A tyrosine on one strand of the muscle-like fatty acid-binding protein from Schistocerca presents an aromatic ring at the edge of the site considered here. The rest of this target site spreads over neighbouring helices, strands and loops, and a 65-residue minibinder lays two helices against it.

Target sequence: MVKQFSEKSYELDVASMENMEAFLDASGVTDPTHRQLALSAKDTLTLTLEGDKVTDVTQLGDYKHVLTYRLAEEFTEDTAGRKRKSTVTQRGADTLVKVEKYEDGKTVTIEKTFSADKMVATLSVGNVTAKRIYKAV

Starting binder: DDRIMLKIAGRQIIVLKKILRELIKSGDKSEENKRRIRKIRRHIKKWIELYKKLYKKVKEEEKQQ

Co-folded model of the target and the binder:
Amino acid sequence: MVKQFSEKSYELDVASMENMEAFLDASGVTDPTHRQLALSAKDTLTLTLEGDKVTDVTQLGDYKHVLTYRLAEEFTEDTAGRKRKSTVTQRGADTLVKVEKYEDGKTVTIEKTFSADKMVATLSVGNVTAKRIYKAV
Amino acid sequence: DDRIMLKIAGRQIIVLKKILRELIKSGDKSEENKRRIRKIRRHIKKWIELYKKLYKKVKEEEKQQ
Repeated sequence: MVKQFSEKSYELDVASMENMEAFLDASGVTDPTHRQLALSAKDTLTLTLEGDKVTDVTQLGDYKHVLTYRLAEEFTEDTAGRKRKSTVTQRGADTLVKVEKYEDGKTVTIEKTFSADKMVATLSVGNVTAKRIYKAV
Repeated sequence: DDRIMLKIAGRQIIVLKKILRELIKSGDKSEENKRRIRKIRRHIKKWIELYKKLYKKVKEEEKQQ
């Protein structure tokens, strides 16, 4: 149950990223600043799970972004004009799968697999797959 | 906000330079560590380029206010 990883913080290993530029190209992220944030900003992720209610906190220095949703319940996100409908489901004991459906028809899948020492994020769009590793802190 | 992004860019340069020093100090000569070092150097360069652009934008905005 992913609940065992609730309230744990995971910090990006910036050097771990694989294929993120190709993923950003395929997903349609063109703004240079947003691209560089995705490619190298060392963020910390903390997930809190209370029943089926999830609170995702992304911390970058003094700035944080908070996202709250319910598992298996579609919600809308808007990041700098990139609107999408997202659904997050649990797969097995250790994995959350997020599917983002964008207005232009693109579908992005983000799989986060948690363990005591790390979280591995796999991001897919079309035939392009990227990977990021976060270390438990 | 360009001022917020300028502060983030400055901090990322500092953070990435610290990571680079740690990777070099480790003495790990593996191809994996060499690849990590190259990636971090590339990102530092890109953040510096973005910092310069953001700095100009922030200063231009301050003159117009």

The binder's first helix reaches that tyrosine, Y63, along with target L60 and K42, while its second runs from target D13 towards Q36. All complexes described here are computed models, and the binding outcomes are predictions drawn from them rather than measurements. Each mutant is made from and compared with the current lead, initially the starting binder.

## Mutant 1: K7Y+K46A+L50Q

The K7Y+K46A+L50Q variant looks, in prediction, like a worse binder than the current lead. Binder K46 and L50 originally rest against target Q36, L50 also meets target P32, and binder K7 grazes target Y63. Shortening one side chain and making another polar may erode that packing, but the mutant cannot be placed reliably, so its contacts are unknown.

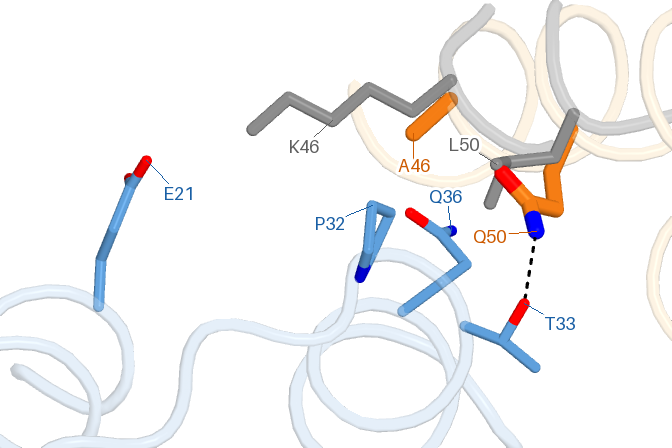
L50Q and K46A near target P32, T33 and Q36, with old side chains in gray, new ones in orange and target residues in blue. The close-ups each come from a single predicted structure, whose polar contacts are dashed; the text follows the consensus of the predictions, so the two can differ.

## Mutant 2: I4M+H43G+W47N

Owing to I4M+H43G+W47N, the complex is predicted to weaken. In the current lead, I4 lies against target Y63, while H43 and W47 cover the target helix around Q36 and S40 and hydrogen-bond to it. The mutant has no dependable modelled arrangement, though removing both rings plausibly strips away too much contact surface.

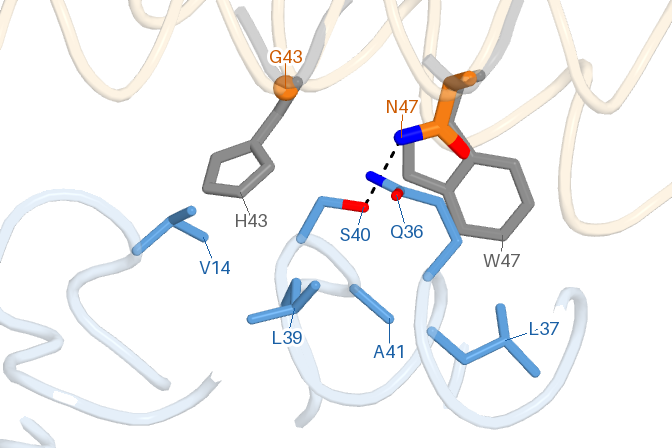
W47N and H43G beside target Q36, L37, L39 and S40.

## Mutant 3: I19V+K46G

The I19V+K46G form of the binder is expected to grip the target more tightly, and becomes the current lead. Valine preserves the contact with target K42, whereas glycine gives up most of that with target Q36. Binder H43 gains packing against target V14, and its hydrogen bond to target Q36 now involves backbone. The smaller residues may let the helices settle differently, but neither change is isolated.

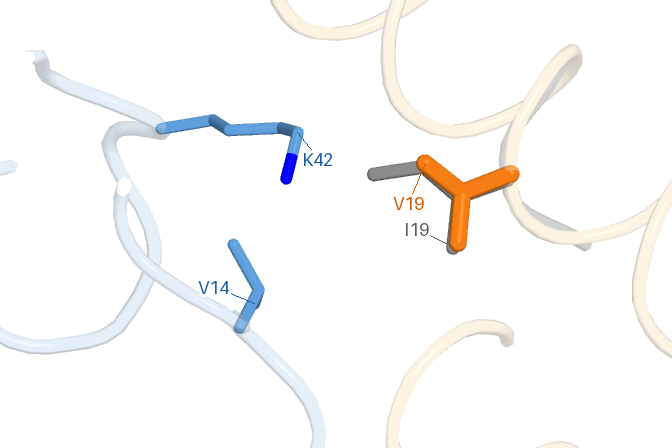
I19V with target V14 and K42.

## Mutant 4: V19K+R36E

Following V19K+R36E, the modelled complex is far less stable. Binder V19 had touched target K42, and binder R36 had formed a salt bridge with target D13. No trustworthy placement emerges for the mutant, but repulsion is a reasonable inference, since the changes would set lysine beside lysine and glutamate beside aspartate.

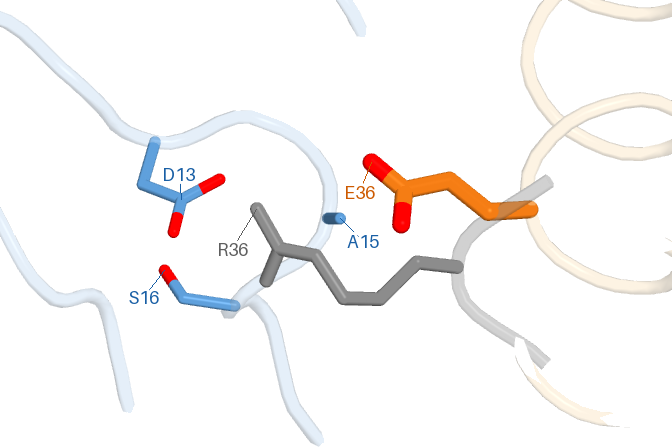
R36E with target D13, A15 and S16.

## Mutant 5: I8K+G46T

The I8K+G46T variant is predicted to be a worse binder than the current lead. Binder I8 fits against target L60 and Y63, and lysine keeps only the tyrosine contact. Threonine restores packing on target Q36, yet the pair still loses ground, perhaps because a charged side chain suits the nonpolar strand patch poorly.

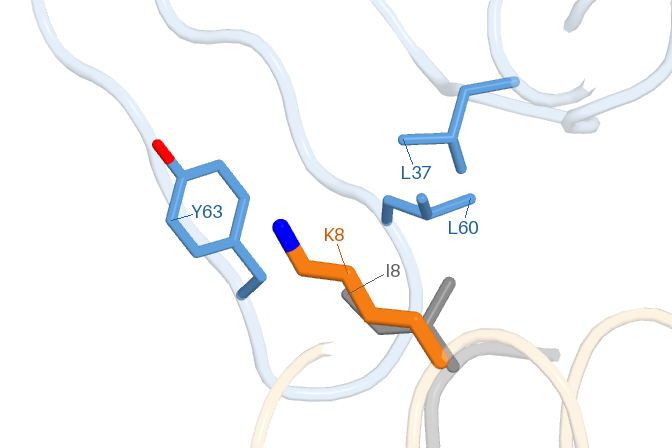
I8K among target L37, L60 and Y63.

## Mutant 6: G46Y+L50P

Owing to G46Y+L50P, the computed complex weakens. Tyrosine spreads over target Q36, L39 and S40, where glycine offered little, but proline loses most of leucine's contact with target T33 and Q36. Binder M5 and R11 also part from target L37 and G61, respectively. Either the added bulk or proline's tendency to disturb helices could be responsible.

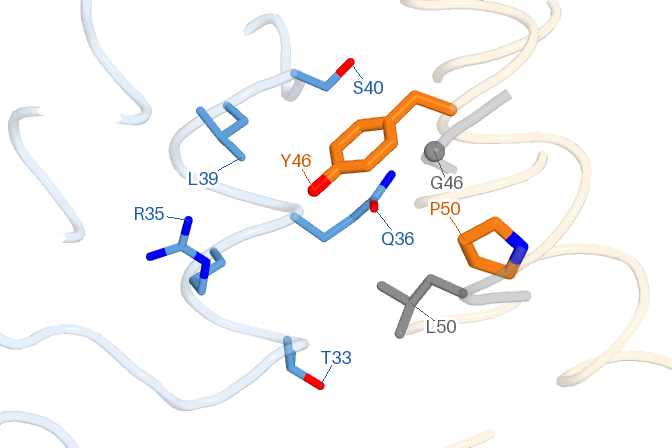
G46Y and L50P along target T33, Q36, L39 and S40.

## Mutant 7: L16V+R36Y

The L16V+R36Y form is predicted to grip the target far less tightly. Binder L16 leans on target V14, whereas the shorter valine only brushes target S40. Tyrosine retains arginine's contact with target A15 but cannot form its salt bridge to D13. The losses of nonpolar packing and charge pairing may compound each other.

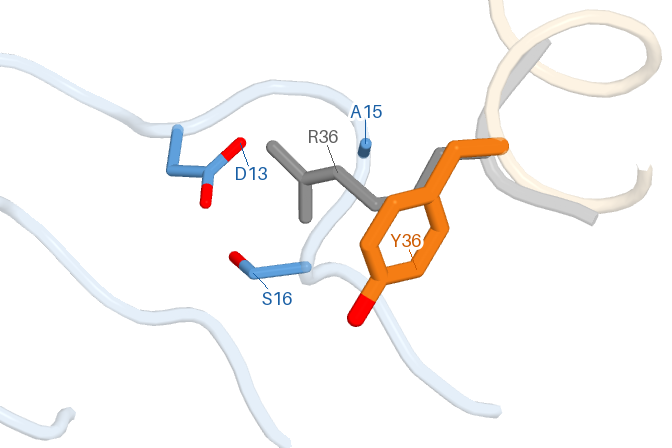
R36Y beside target D13, A15 and S16.

## Mutant 8: Q12I+R36M

Following Q12I+R36M, the complex is expected to be much less stable. In the current lead, Q12 sits against target A41 and hydrogen-bonds to the backbone of target K42. An isoleucine side chain cannot make that bond, nor can methionine pair with the charge of target D13. This explanation rests on chemistry alone, as the mutant's position is uncertain.

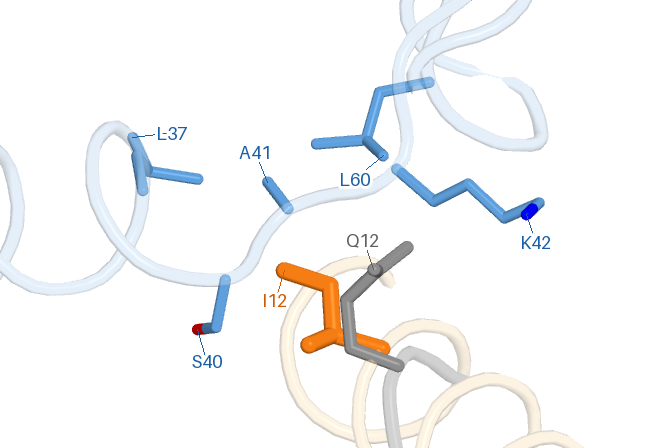
Q12I with target S40, A41, K42 and L60.

## Mutant 9: I8V+R36H

The I8V+R36H variant looks like a far worse binder in the models. Valine still reaches target L60 but falls short of Y63, and histidine keeps target A15 without bridging to D13. Binder K39 also loses its hold on target A15. Both helices thus shed contacts, and the cost cannot be assigned to either change alone.

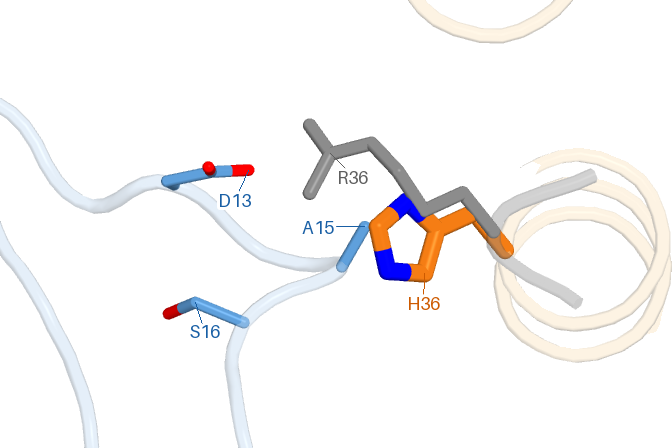
R36H near target D13, A15 and S16.

## Mutant 10: R35I+L50P

With R35I+L50P, the predicted complex stays about as strong as before, and the current lead is retained. Binder position 35 loses its salt bridge to target E18, while proline meets target P32 in place of T33 and Q36. New contacts, including binder Q12 against target L60, may compensate. Proline at position 50 is therefore tolerable in some settings.

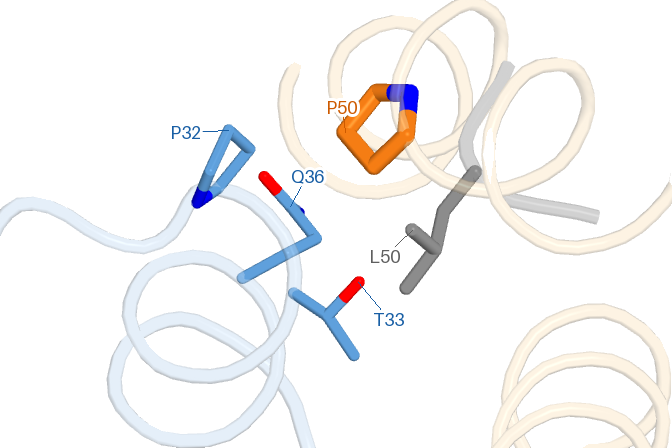
L50P with target P32, T33 and Q36.

## Mutant 11: W47F

The W47F form is computed to grip the target less tightly. Phenylalanine covers the same target residues, Q36, L37, S40 and A41, but lacks the ring NH and loses tryptophan's hydrogen bonding to S40. Binder M5 and R11 also lose packing, so the cost may reflect a wider shift as well as the local loss.

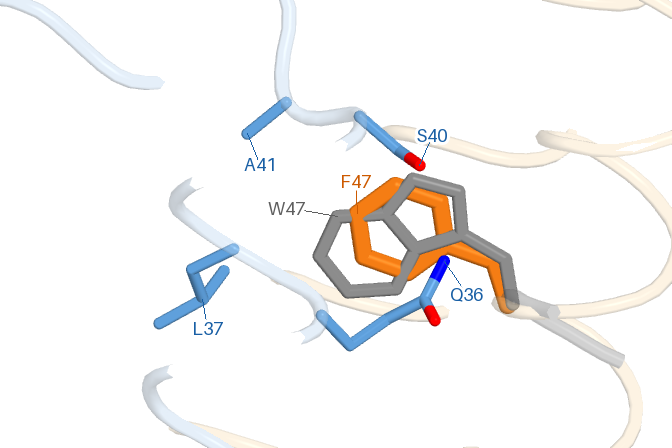
W47F against target Q36, L37, S40 and A41.

## Mutant 12: I40S

Following I40S, the modelled complex is far less stable. Binder I40 nestles against target V14 and A15, whereas serine makes no lasting contact with the target. This single change shows that the position matters greatly, probably because a small polar side chain leaves the nonpolar patch uncovered.

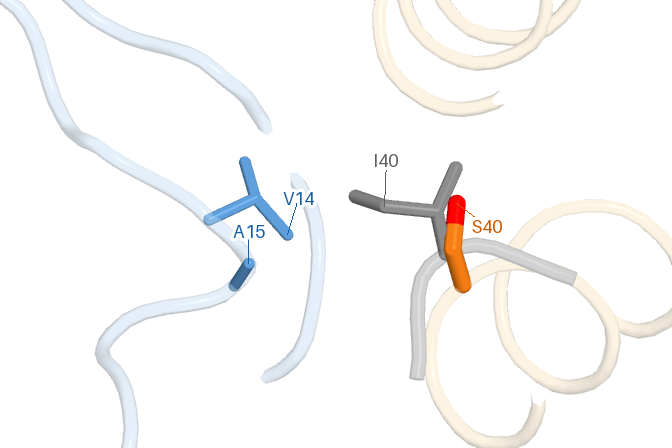
I40S beside target V14 and A15.

## Mutant 13: R11Q+R36H

The R11Q+R36H variant looks like neither a better nor a worse binder in prediction, and is not kept. Histidine again forfeits the salt bridge to target D13, while glutamine exchanges packing on target G61 for a hydrogen bond to target D62. That bond may offset the loss; in any case, binder R36 is not indispensable.

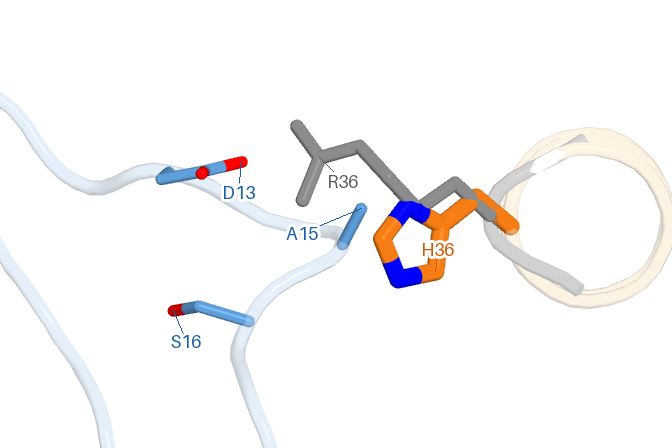
R36H with target D13, A15 and S16.

## Mutant 14: L23Q

Owing to L23Q, the complex is predicted to strengthen, and this mutant becomes the current lead. Neither leucine nor glutamine touches the target consistently. Elsewhere, binder H43 gains hydrogen bonds to target S40 and the V14 backbone, while binder I40 leaves V14 and binder W47 loses its bond to the S40 side chain. These contacts do not clearly explain the gain.

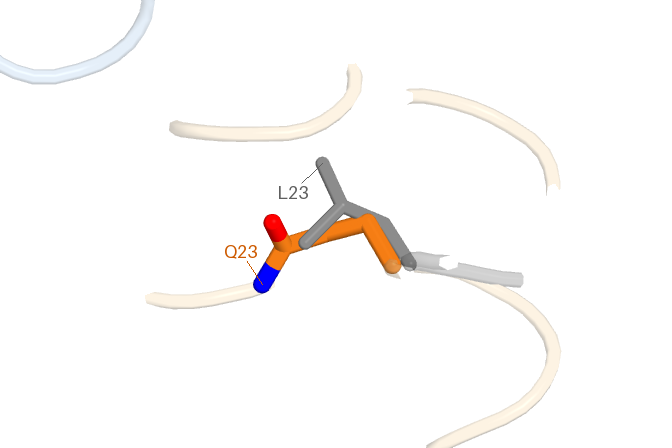
L23Q, with no target residue near enough to be drawn.

## Mutant 15: K39R+W47F

The K39R+W47F form is expected to grip the target about as tightly, leaving the current lead in place. Arginine preserves lysine's hydrogen bonds to the backbone of target A15 and M17 and adds a salt bridge to target E18. Phenylalanine again gives up bonding to target S40, a loss that the new charge pair may balance.

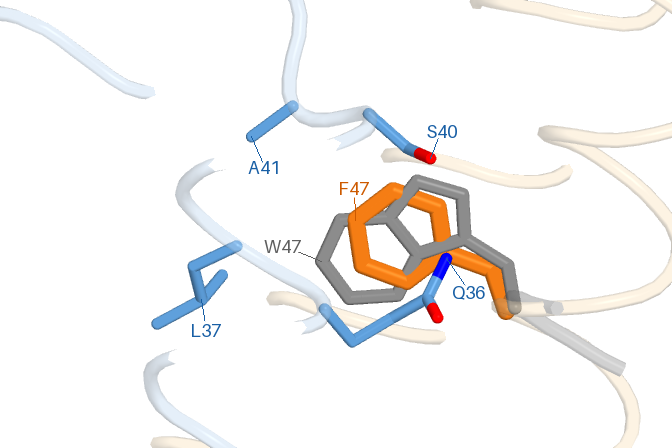
W47F near target Q36, L37, S40 and A41.

## Mutant 16: I4M

Following I4M, the computed complex is about equally stable, and the current lead stands. Methionine lies against target Y63 as isoleucine does, suggesting that the ring accepts either a branched or an unbranched nonpolar partner here.

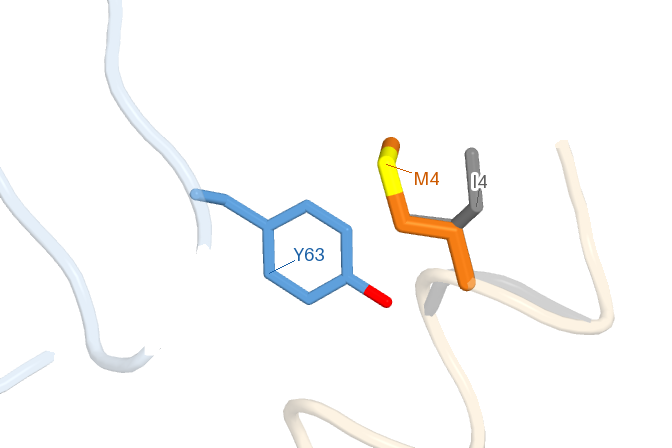
I4M beside target Y63.

## Mutant 17: M5Y+K7R+R11Q

The M5Y+K7R+R11Q variant is predicted to be a better binder and becomes the current lead. Tyrosine takes over methionine's packing on target T33 and L37. Where lysine only skimmed target Y63, binder R7 rests against it and forms a salt bridge with target D62. Binder Q11 hydrogen-bonds to the same aspartate, replacing a contact with target G61. Engaging D62 plausibly helps, although the individual contributions are unresolved.

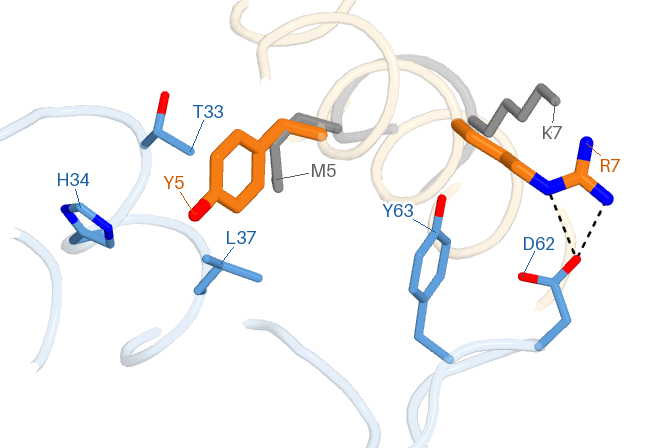
M5Y and K7R with target T33, H34, L37, D62 and Y63.

## Mutant 18: I4M+W47L

Owing to I4M+W47L, the modelled complex strengthens, and both changes are kept. Methionine maintains the contact with target Y63. Leucine touches only target S40, surrendering tryptophan's broader packing and backbone hydrogen bond. However, binder Y5 now packs against and hydrogen-bonds to target H34, and binder H43 bonds to the backbone of target L39. Since I4M alone was neutral earlier, the smaller residue at position 47 may permit this rearrangement, but W47L is not tested alone.

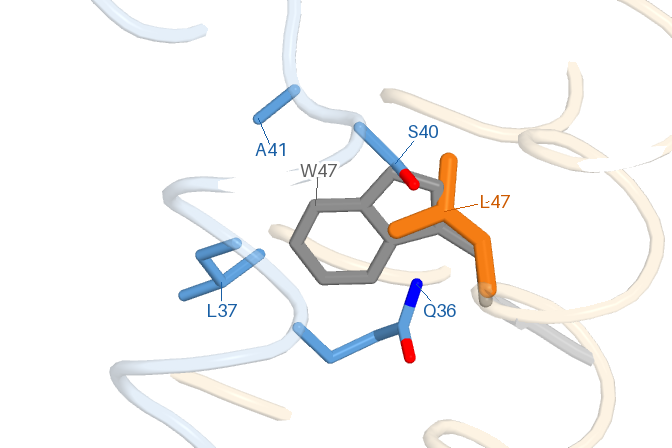
W47L with target Q36, L37, S40 and A41.

## The resulting design

Mutant 18 is the best design overall and is predicted to bind far better than the starting binder. It carries I4M+M5Y+K7R+R11Q+I19V+L23Q+K46G+W47L.

Final binder: DDRMYLRIAGQQIIVLKKVLREQIKSGDKSEENKRRIRKIRRHIKGLIELYKKLYKKVKEEEKQQ

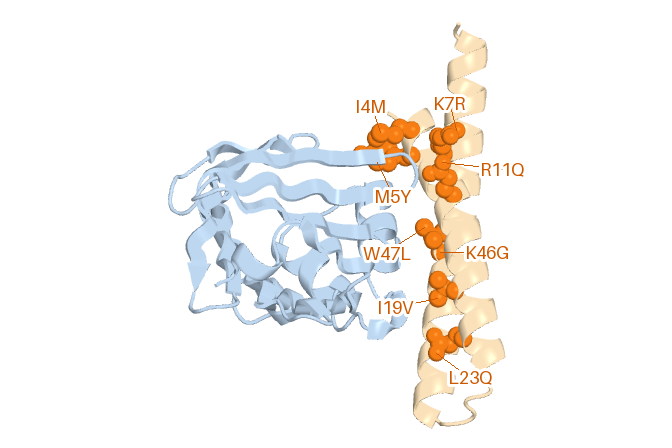
The whole final complex, with the target in pale blue, the binder in pale orange and side chains that differ from the start as orange spheres.

## What the target favours

On the binder's first helix, the predictions favour nonpolar packing bordered by polar partners. Isoleucine at position 8 spans target L60 and Y63, and either isoleucine or methionine serves at position 4. Binder Y5, R7 and Q11 are favoured as a group, the first lying by target T33, H34 and L37 and the others engaging target D62. Binder Q12 supplies a hydrogen bond to the target backbone, and binder L16 covers target V14.

On the second helix, the clearest preference is for a substantial nonpolar residue at position 40, over target A15. Arginine at 36 pairs with target D13, lysine or arginine at 39 bonds to the target backbone, and binder H43 links target V14 with L39 and S40. Binder position 47 depends on context: tryptophan outperforms phenylalanine in isolation, yet leucine appears in the best design. Glycine suffices at 46, with leucine at 50 covering the adjacent target helix.

The predictions argue most directly against serine at binder position 40. Evidence from combined changes also discourages shortening or charging binder I8, removing the rings at 43 and 47 together, placing like charges opposite target D13 and K42, and replacing binder R36 without a compensating contact elsewhere.